Designing an antibody against a Streptomyces nuclear transport factor 2 family protein

The target, a nuclear transport factor 2 family protein from Streptomyces: MGRNTETLQRFLALIESGAIEEALRLMDPEVVIHEAESLPYSGDFHGPEGFIRLAETVFGLATLSLSDVRLLEDGDTVISRSKAKFTARATGRVLETEVVELYTFRDARIIEIDAFYKDTHAVVEILRP

The starting antibody Fv, numbered sequentially along each chain: VH: EVQLQQSGAELVKPGASVKLSCTASGFTSTTLYFHWVKQRPEKGLEWIGRILLILDTTKYDPKFQDKATITADTSSNTAYLQLSSLTSEDTAVYYCAGYVGVWKAYWGQGTTLTVSS VL: DIQMTQSPASLSASVGETVTITCRASGNVRIFLAWYQQKQGKSPQLLVYNAYFLADGVPSRFSGSGSGTQYSLKINSLQPEDFGSYYCQHYFDDPYTFGGGTKLEIK

Backbone model:
Amino acid sequence: MGRNTETLQRFLALIESGAIEEALRLMDPEVVIHEAESLPYSGDFHGPEGFIRLAETVFGLATLSLSDVRLLEDGDTVISRSKAKFTARATGRVLETEVVELYTFRDARIIEIDAFYKDTHAVVEILRP
Amino acid sequence: EVQLQQSGAELVKPGASVKLSCTASGFTSTTLYFHWVKQRPEKGLEWIGRILLILDTTKYDPKFQDKATITADTSSNTAYLQLSSLTSEDTAVYYCAGYVGVWKAYWGQGTTLTVSS
Amino acid sequence: DIQMTQSPASLSASVGETVTITCRASGNVRIFLAWYQQKQGKSPQLLVYNAYFLADGVPSRFSGSGSGTQYSLKINSLQPEDFGSYYCQHYFDDPYTFGGGTKLEIK
């Protein structure tokens, strides 16, 4: 298991456990998070503070749980493929889908997260109030 | 119960500096933001800036960047707004707001600052 | 920087009426939009976050809508406690600018 894969596993575990301060230390100060264009939270989010703002905005729309997480490492990138369950807060409706995220590392810290959704249309529709 | 308590009214002379405070109680979140907002009757609400406690990072509206300094003391959950080189344009009510996520905002009662010669 | 243009600046209405206040952003702010209510002499209070979602304790007669650059706050069946000032604010990118406000007065 490569160092970047171990770092990503630790990051994901820290987020899941609510240890946010420790998780943020695994991010480069210049990190950028890219979200898919059609989503209500689309855009580029800068720095660990941008990550927090994005995460809190998404949490205000739905709860999100990930399962069957598979990690593939290629150089400075770790690819995460997972099953994602969205439960919309406005309606209680549930969507089960898949998400791929590309985590790019520099000096053992996350510097880029690029998010891809198997079905962006379905995500948009489940988040519609 | 979450509450934000702001410091009392200030009457100051032009050219002086003032430091306003806002103390939060009842917060348990580590991702607490404090925002400072200025209100003059003719201009409505103006966002001055914010501080994120967990990272000790600040951002300002550019028009306040040379006027305002936002700091915080995490041990007392207190945010501060320092205003320098005061002019009559700084006469306003100043609000602090504490955010936990985007869905919960708690506002202080406001502090009236009067800059008068 | 994204500017918020709010209209109308003032509005007179009777109890029981339905009113709509609009806010236009100079750039796409996605879902990152809030509405605040401020009664005279009081601090602002959050009404709507993420463009559509009511903050805790806000009556269901309030609703937010819109996306991109056009947003609306609708108040159905106005009550006496609804009169006051209303502000939109985006939080997509710094600075988090407010709209100019709408004063809602009793007719």

All structures and binding outcomes here are predictions, with no measurements behind them.

What happens with heavy T31I+T57D, in CDR-H1 and CDR-H2? The pair is expected to reduce affinity sharply. Heavy Thr31 packs against target Ile52 and hydrogen-bonds to Glu56, whereas isoleucine, lacking a hydroxyl, finds no stable contact. Heavy Thr57 hydrogen-bonds to target Glu49, but aspartate only grazes it, plausibly because the two negative charges repel. We keep the starting design.

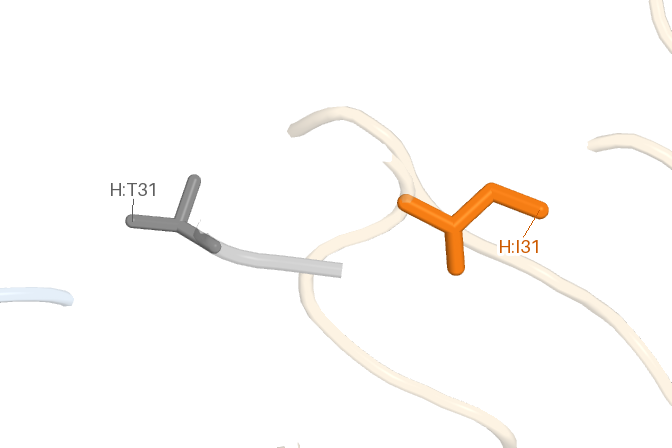
Heavy T31I, with the old binder laid onto the new pose and no target residue near enough to draw; close-ups show old side chains in gray, new ones in orange and target residues in blue. Here and below, any dashes link polar atoms that lie close in one sampled model; the text goes by what most predictions agree on, which may be fewer bonds.

How about light I31F+Y52D, in CDR-L1 and CDR-L2? This is predicted to weaken binding greatly, and the variant cannot be placed reliably on the target. In the starting design, light Ile31 rests against target Pro40 and Leu61, with a backbone hydrogen bond to Pro40, and light Tyr52 lies against target Pro129. A bulky ring may crowd the first site, and a charge may suit the second poorly. We drop both.

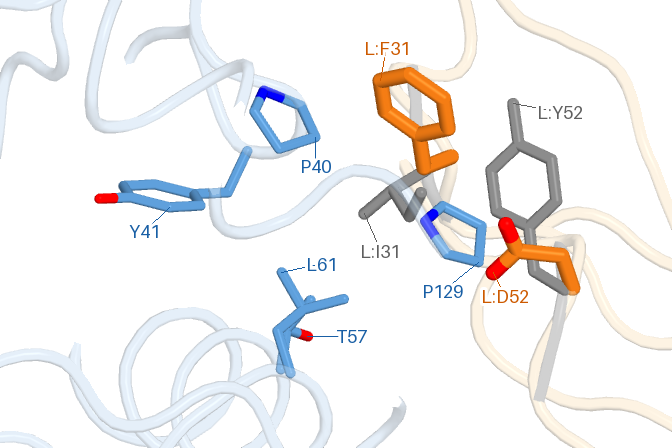
Light I31F+Y52D laid onto the earlier design's pose, with target Pro40, Tyr41, Thr57, Leu61 and Pro129.

What does heavy Y33W+light F53L do? It is expected to enhance affinity. In CDR-H1, heavy Tyr33 packs only on target Glu49. Tryptophan, with its larger ring system and an NH donor, also reaches Ile52 and Arg53 and hydrogen-bonds to Glu56. In CDR-L2, light Leu53 keeps the phenylalanine's contacts with target Leu61 and Ala90, while neighbouring light Tyr52 gains packing on Leu61 and a hydrogen bond to the Leu127 backbone. Either mutation may contribute, and together they give the best design so far.

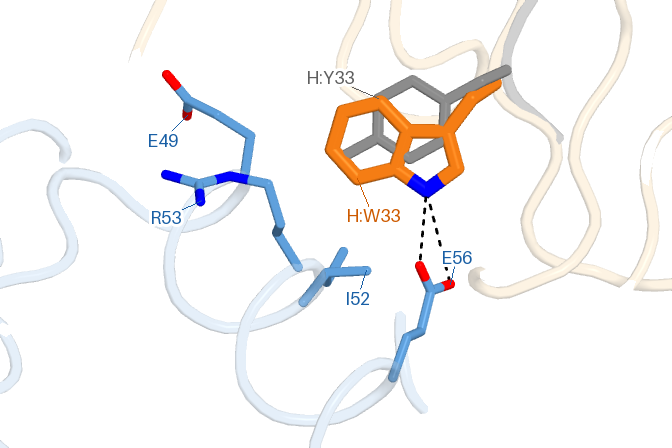
Heavy Y33W with target Glu49, Ile52, Arg53 and Glu56.

Building on that, where does heavy T31N+light F32H take us? It is expected to hurt badly. Heavy Thr31 now only brushes target Glu56, and asparagine holds no contact. In CDR-L1, light Phe32 packs against target Tyr41, Phe45 and Thr57. The smaller, more polar histidine adds a hydrogen bond to Thr57 but loses both aromatic partners, probably a poor trade. Backbone hydrogen bonds to target Pro40 and Arg53 also go. Neither mutation stays.

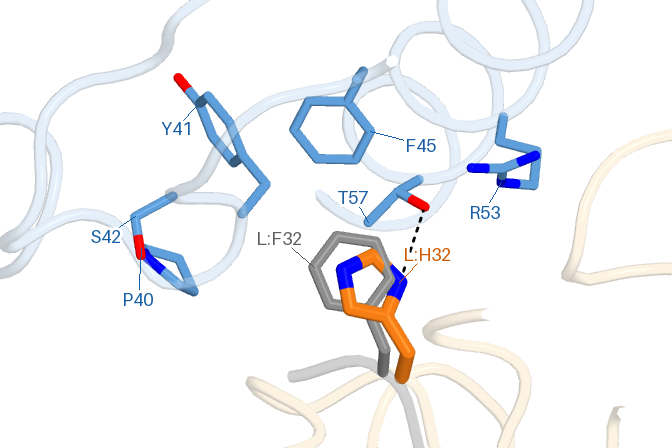
Light F32H with target Pro40, Tyr41, Ser42, Phe45, Arg53 and Thr57.

And heavy T57S+light D93N? These are predicted to strengthen binding. Heavy Thr57 has come to make little contact with target Glu49, and serine, a hydroxyl without the methyl group, restores the hydrogen bond. In CDR-L3, light Asp93 has no stable partner, while neutral asparagine just reaches target Arg53. Next door, light Phe92 gains packing on target Phe45. We cannot divide the credit, and we carry both forward.

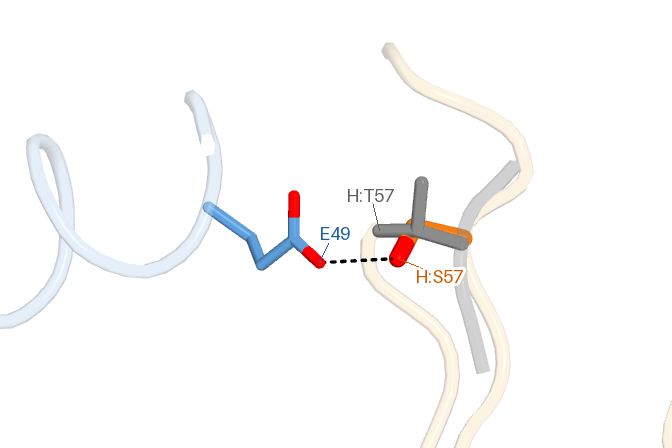
Heavy T57S with target Glu49.

What would you expect from light N50D+Y91F, in CDR-L2 and CDR-L3? The pair is expected to reduce affinity. Light Asn50 hydrogen-bonds to the backbone of target Thr57 and packs on Leu61, while light Tyr91 skims target Arg53 and Thr57. The variant settles in a different pose, with light Asp50 salt-bridged to target Arg10 and the light Phe91 backbone bonded to target Arg25. Aspartate lacks asparagine's side-chain donor, which may unsettle the original arrangement. We leave both behind.

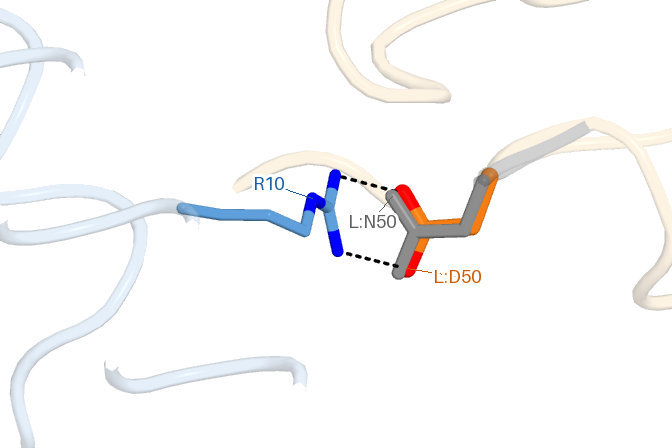
Light N50D, with the old binder laid onto the new pose, beside target Arg10.

How does heavy T31V+light I31Y fare? Binding is predicted to weaken severely, and no dependable pose emerges. In the best design so far, heavy Thr31 touches target Ile20 and hydrogen-bonds to Glu56, a bond valine's side chain cannot make. Tyrosine at light 31, like phenylalanine earlier, may be too large beside target Pro40 and Leu61. Both are discarded.

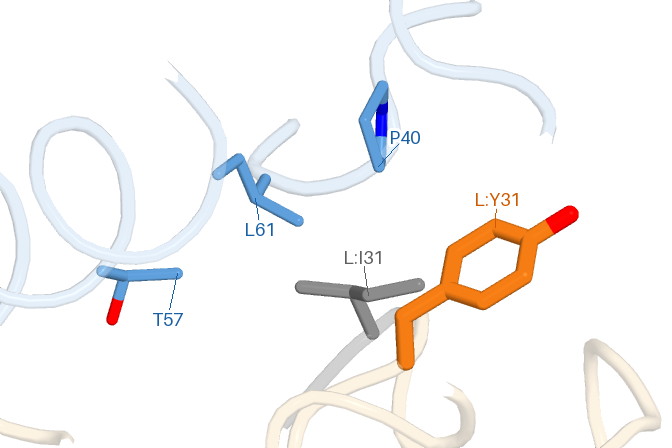
Light I31Y with target Pro40, Thr57 and Leu61.

What about light I31V+Y52F? This combination is expected to help. Light Val31, one carbon smaller, preserves isoleucine's packing on target Pro40 and Leu61 and its backbone hydrogen bond. Light Phe52 gives up tyrosine's bond to the target Leu127 backbone, but keeps Leu61 and Pro129 and adds Ala90. On this nonpolar patch, the ring seems to matter more than the hydroxyl. The pair joins the best design so far.

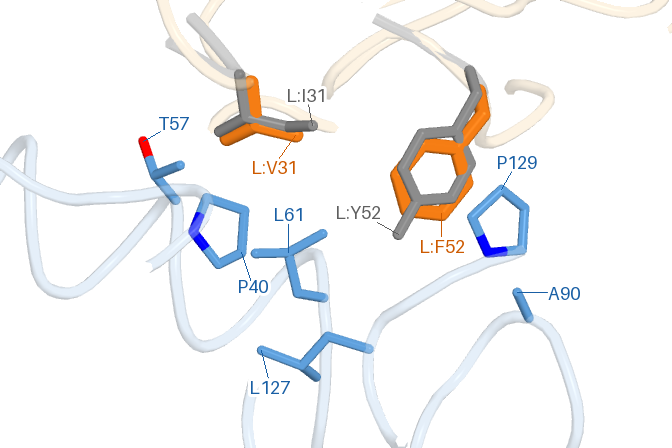
Light I31V+Y52F with target Pro40, Thr57, Leu61, Ala90, Leu127 and Pro129.

What comes of heavy L52F+light F32A? A large drop in affinity is expected, and the model finds no convincing pose. Heavy Leu52, in CDR-H2, packs against target Glu49, where a rigid ring may not fit. Alanine at light 32 removes the ring that lies against target Tyr41, Phe45 and Thr57. Either could be responsible, and we keep neither.

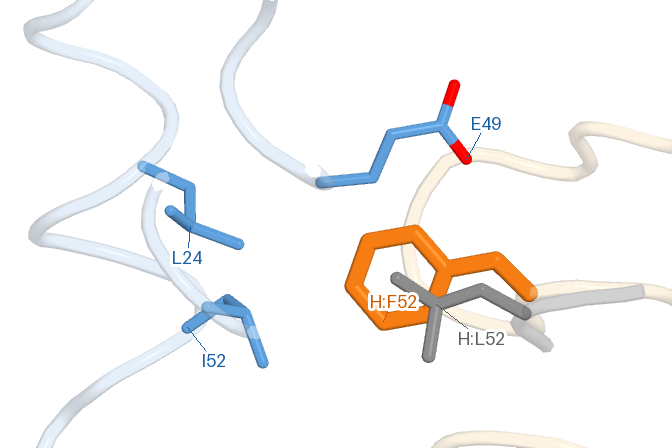
Heavy L52F with target Leu24, Glu49 and Ile52.

What is the effect of heavy I54A+V102I, in CDR-H2 and CDR-H3? It is predicted to weaken binding substantially. Yet heavy Ala54 still packs on target Glu21, and heavy Ile102 on target Glu56 and Thr57, just as their predecessors do. One side chain shrinks and the other grows, but the contacts do not explain the result. The variant is set aside.

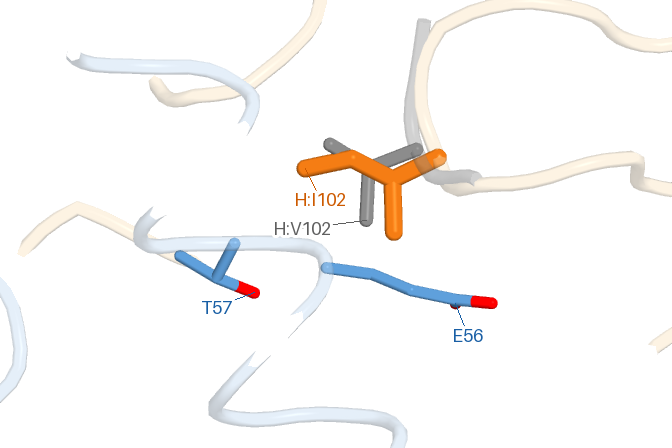
Heavy V102I with target Glu56 and Thr57.

How do light R30A+F32V, both in CDR-L1, turn out? They are expected to hurt a great deal. Light Arg30 packs on target Pro40 and hydrogen-bonds to both the backbone and side chain of Ser42. Alanine has no side-chain donor and touches only Tyr41. Light Val32 loses target Tyr41 and Phe45 and scarcely meets Thr57, again suggesting that this site needs a broad nonpolar ring. Neither is retained.

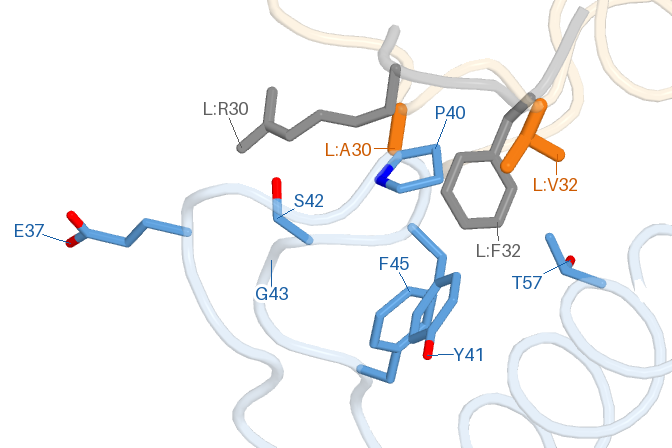
Light R30A+F32V with target Glu37, Pro40, Tyr41, Ser42, Gly43, Phe45 and Thr57.

And if we make light Y49N+Y96G? Affinity is expected to fall. Light Tyr49, a framework residue, covers target Gly60, and light Tyr96, in CDR-L3, hydrogen-bonds to target Arg53. Neither replacement holds a contact, presumably because both are too short, and heavy Val102 loses target Glu56 and Thr57. Target Arg53 gains a salt bridge to light Asp94 and packing from heavy Trp33, apparently too little to compensate. Both tyrosines stay.

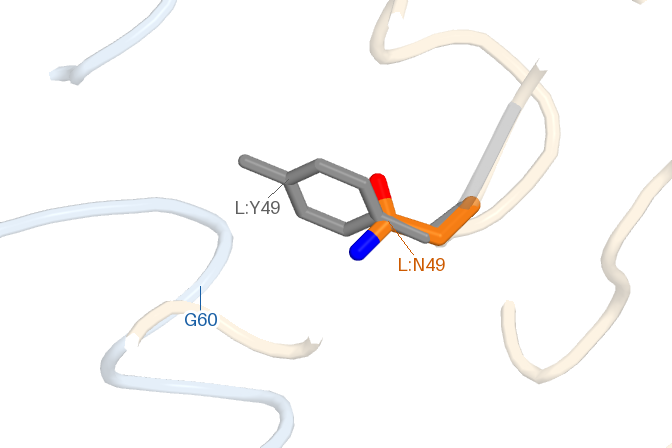
Light Y49N with target Gly60.

What do you make of light R30K+V31I? The pair is predicted to weaken binding markedly. Light Lys30 keeps arginine's charge and both bonds to target Ser42, but loses the packing on Pro40. Light Ile31 touches Pro40 without valine's backbone bond or Leu61 contact, and light Phe92 loses target Phe45. Isoleucine makes all of valine's contacts in earlier designs, so lysine or the combination may be the trouble, though neither mutation is tested alone. We take neither forward.

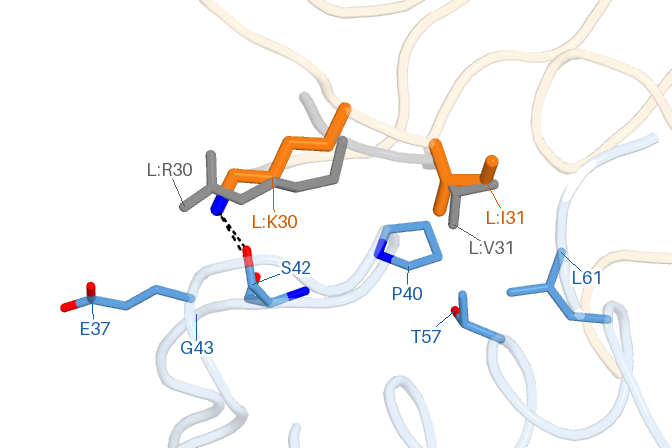
Light R30K+V31I with target Glu37, Pro40, Ser42, Gly43, Thr57 and Leu61.

Where does light F52G+Y91R leave us? It is expected to reduce affinity steeply. Glycine at light 52 forfeits the packing on target Leu61, Ala90 and Pro129. Light Arg91 forms a backbone hydrogen bond to target Arg53, which tyrosine only skims, but may bring like charges together. Heavy Trp33 also loses target Ile52, and light Val31 its backbone bond to target Pro40. The best design so far stands.

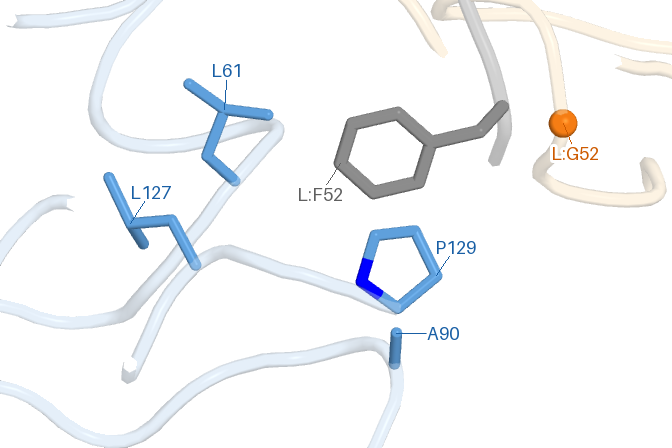
Light F52G with target Leu61, Ala90, Leu127 and Pro129.

The best design overall carries heavy Y33W+T57S and light I31V+Y52F+F53L+D93N. It has a confidently modelled interface and is predicted to bind far more strongly than the starting design.

Its sequence: VH: EVQLQQSGAELVKPGASVKLSCTASGFTSTTLWFHWVKQRPEKGLEWIGRILLILDSTKYDPKFQDKATITADTSSNTAYLQLSSLTSEDTAVYYCAGYVGVWKAYWGQGTTLTVSS VL: DIQMTQSPASLSASVGETVTITCRASGNVRVFLAWYQQKQGKSPQLLVYNAFLLADGVPSRFSGSGSGTQYSLKINSLQPEDFGSYYCQHYFNDPYTFGGGTKLEIK

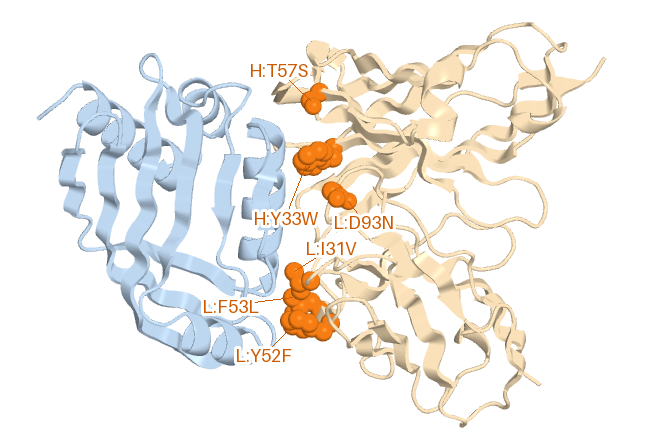
The whole final complex, with the target in pale blue, the binder in pale orange and side chains that differ from the start as orange spheres.

So what does this target want? Since every mutation comes paired, preferences at single positions are inferences. On the light chain, the predictions favor arginine at 30 for target Pro40 and Ser42, a compact branched residue at 31, and phenylalanine at 32 against target Tyr41 and Phe45. They favor phenylalanine at 52 and leucine at 53 over target Leu61 and Ala90, asparagine at 50 for the target Thr57 backbone, and tyrosines at 49 and 96.

On the heavy chain, they favor tryptophan at 33 for target Ile52 and Glu56, threonine at 31, and serine at 57, although that serine's bond to target Glu49 does not persist in the final model. Heavy Leu52, Ile54, Leu55, Val102 and Trp103 supply packing along the target's helices. The predictions disfavor rings at light 31, smaller residues at light 32, loss of the ring at light 52, and aspartate at heavy 57 or light 50.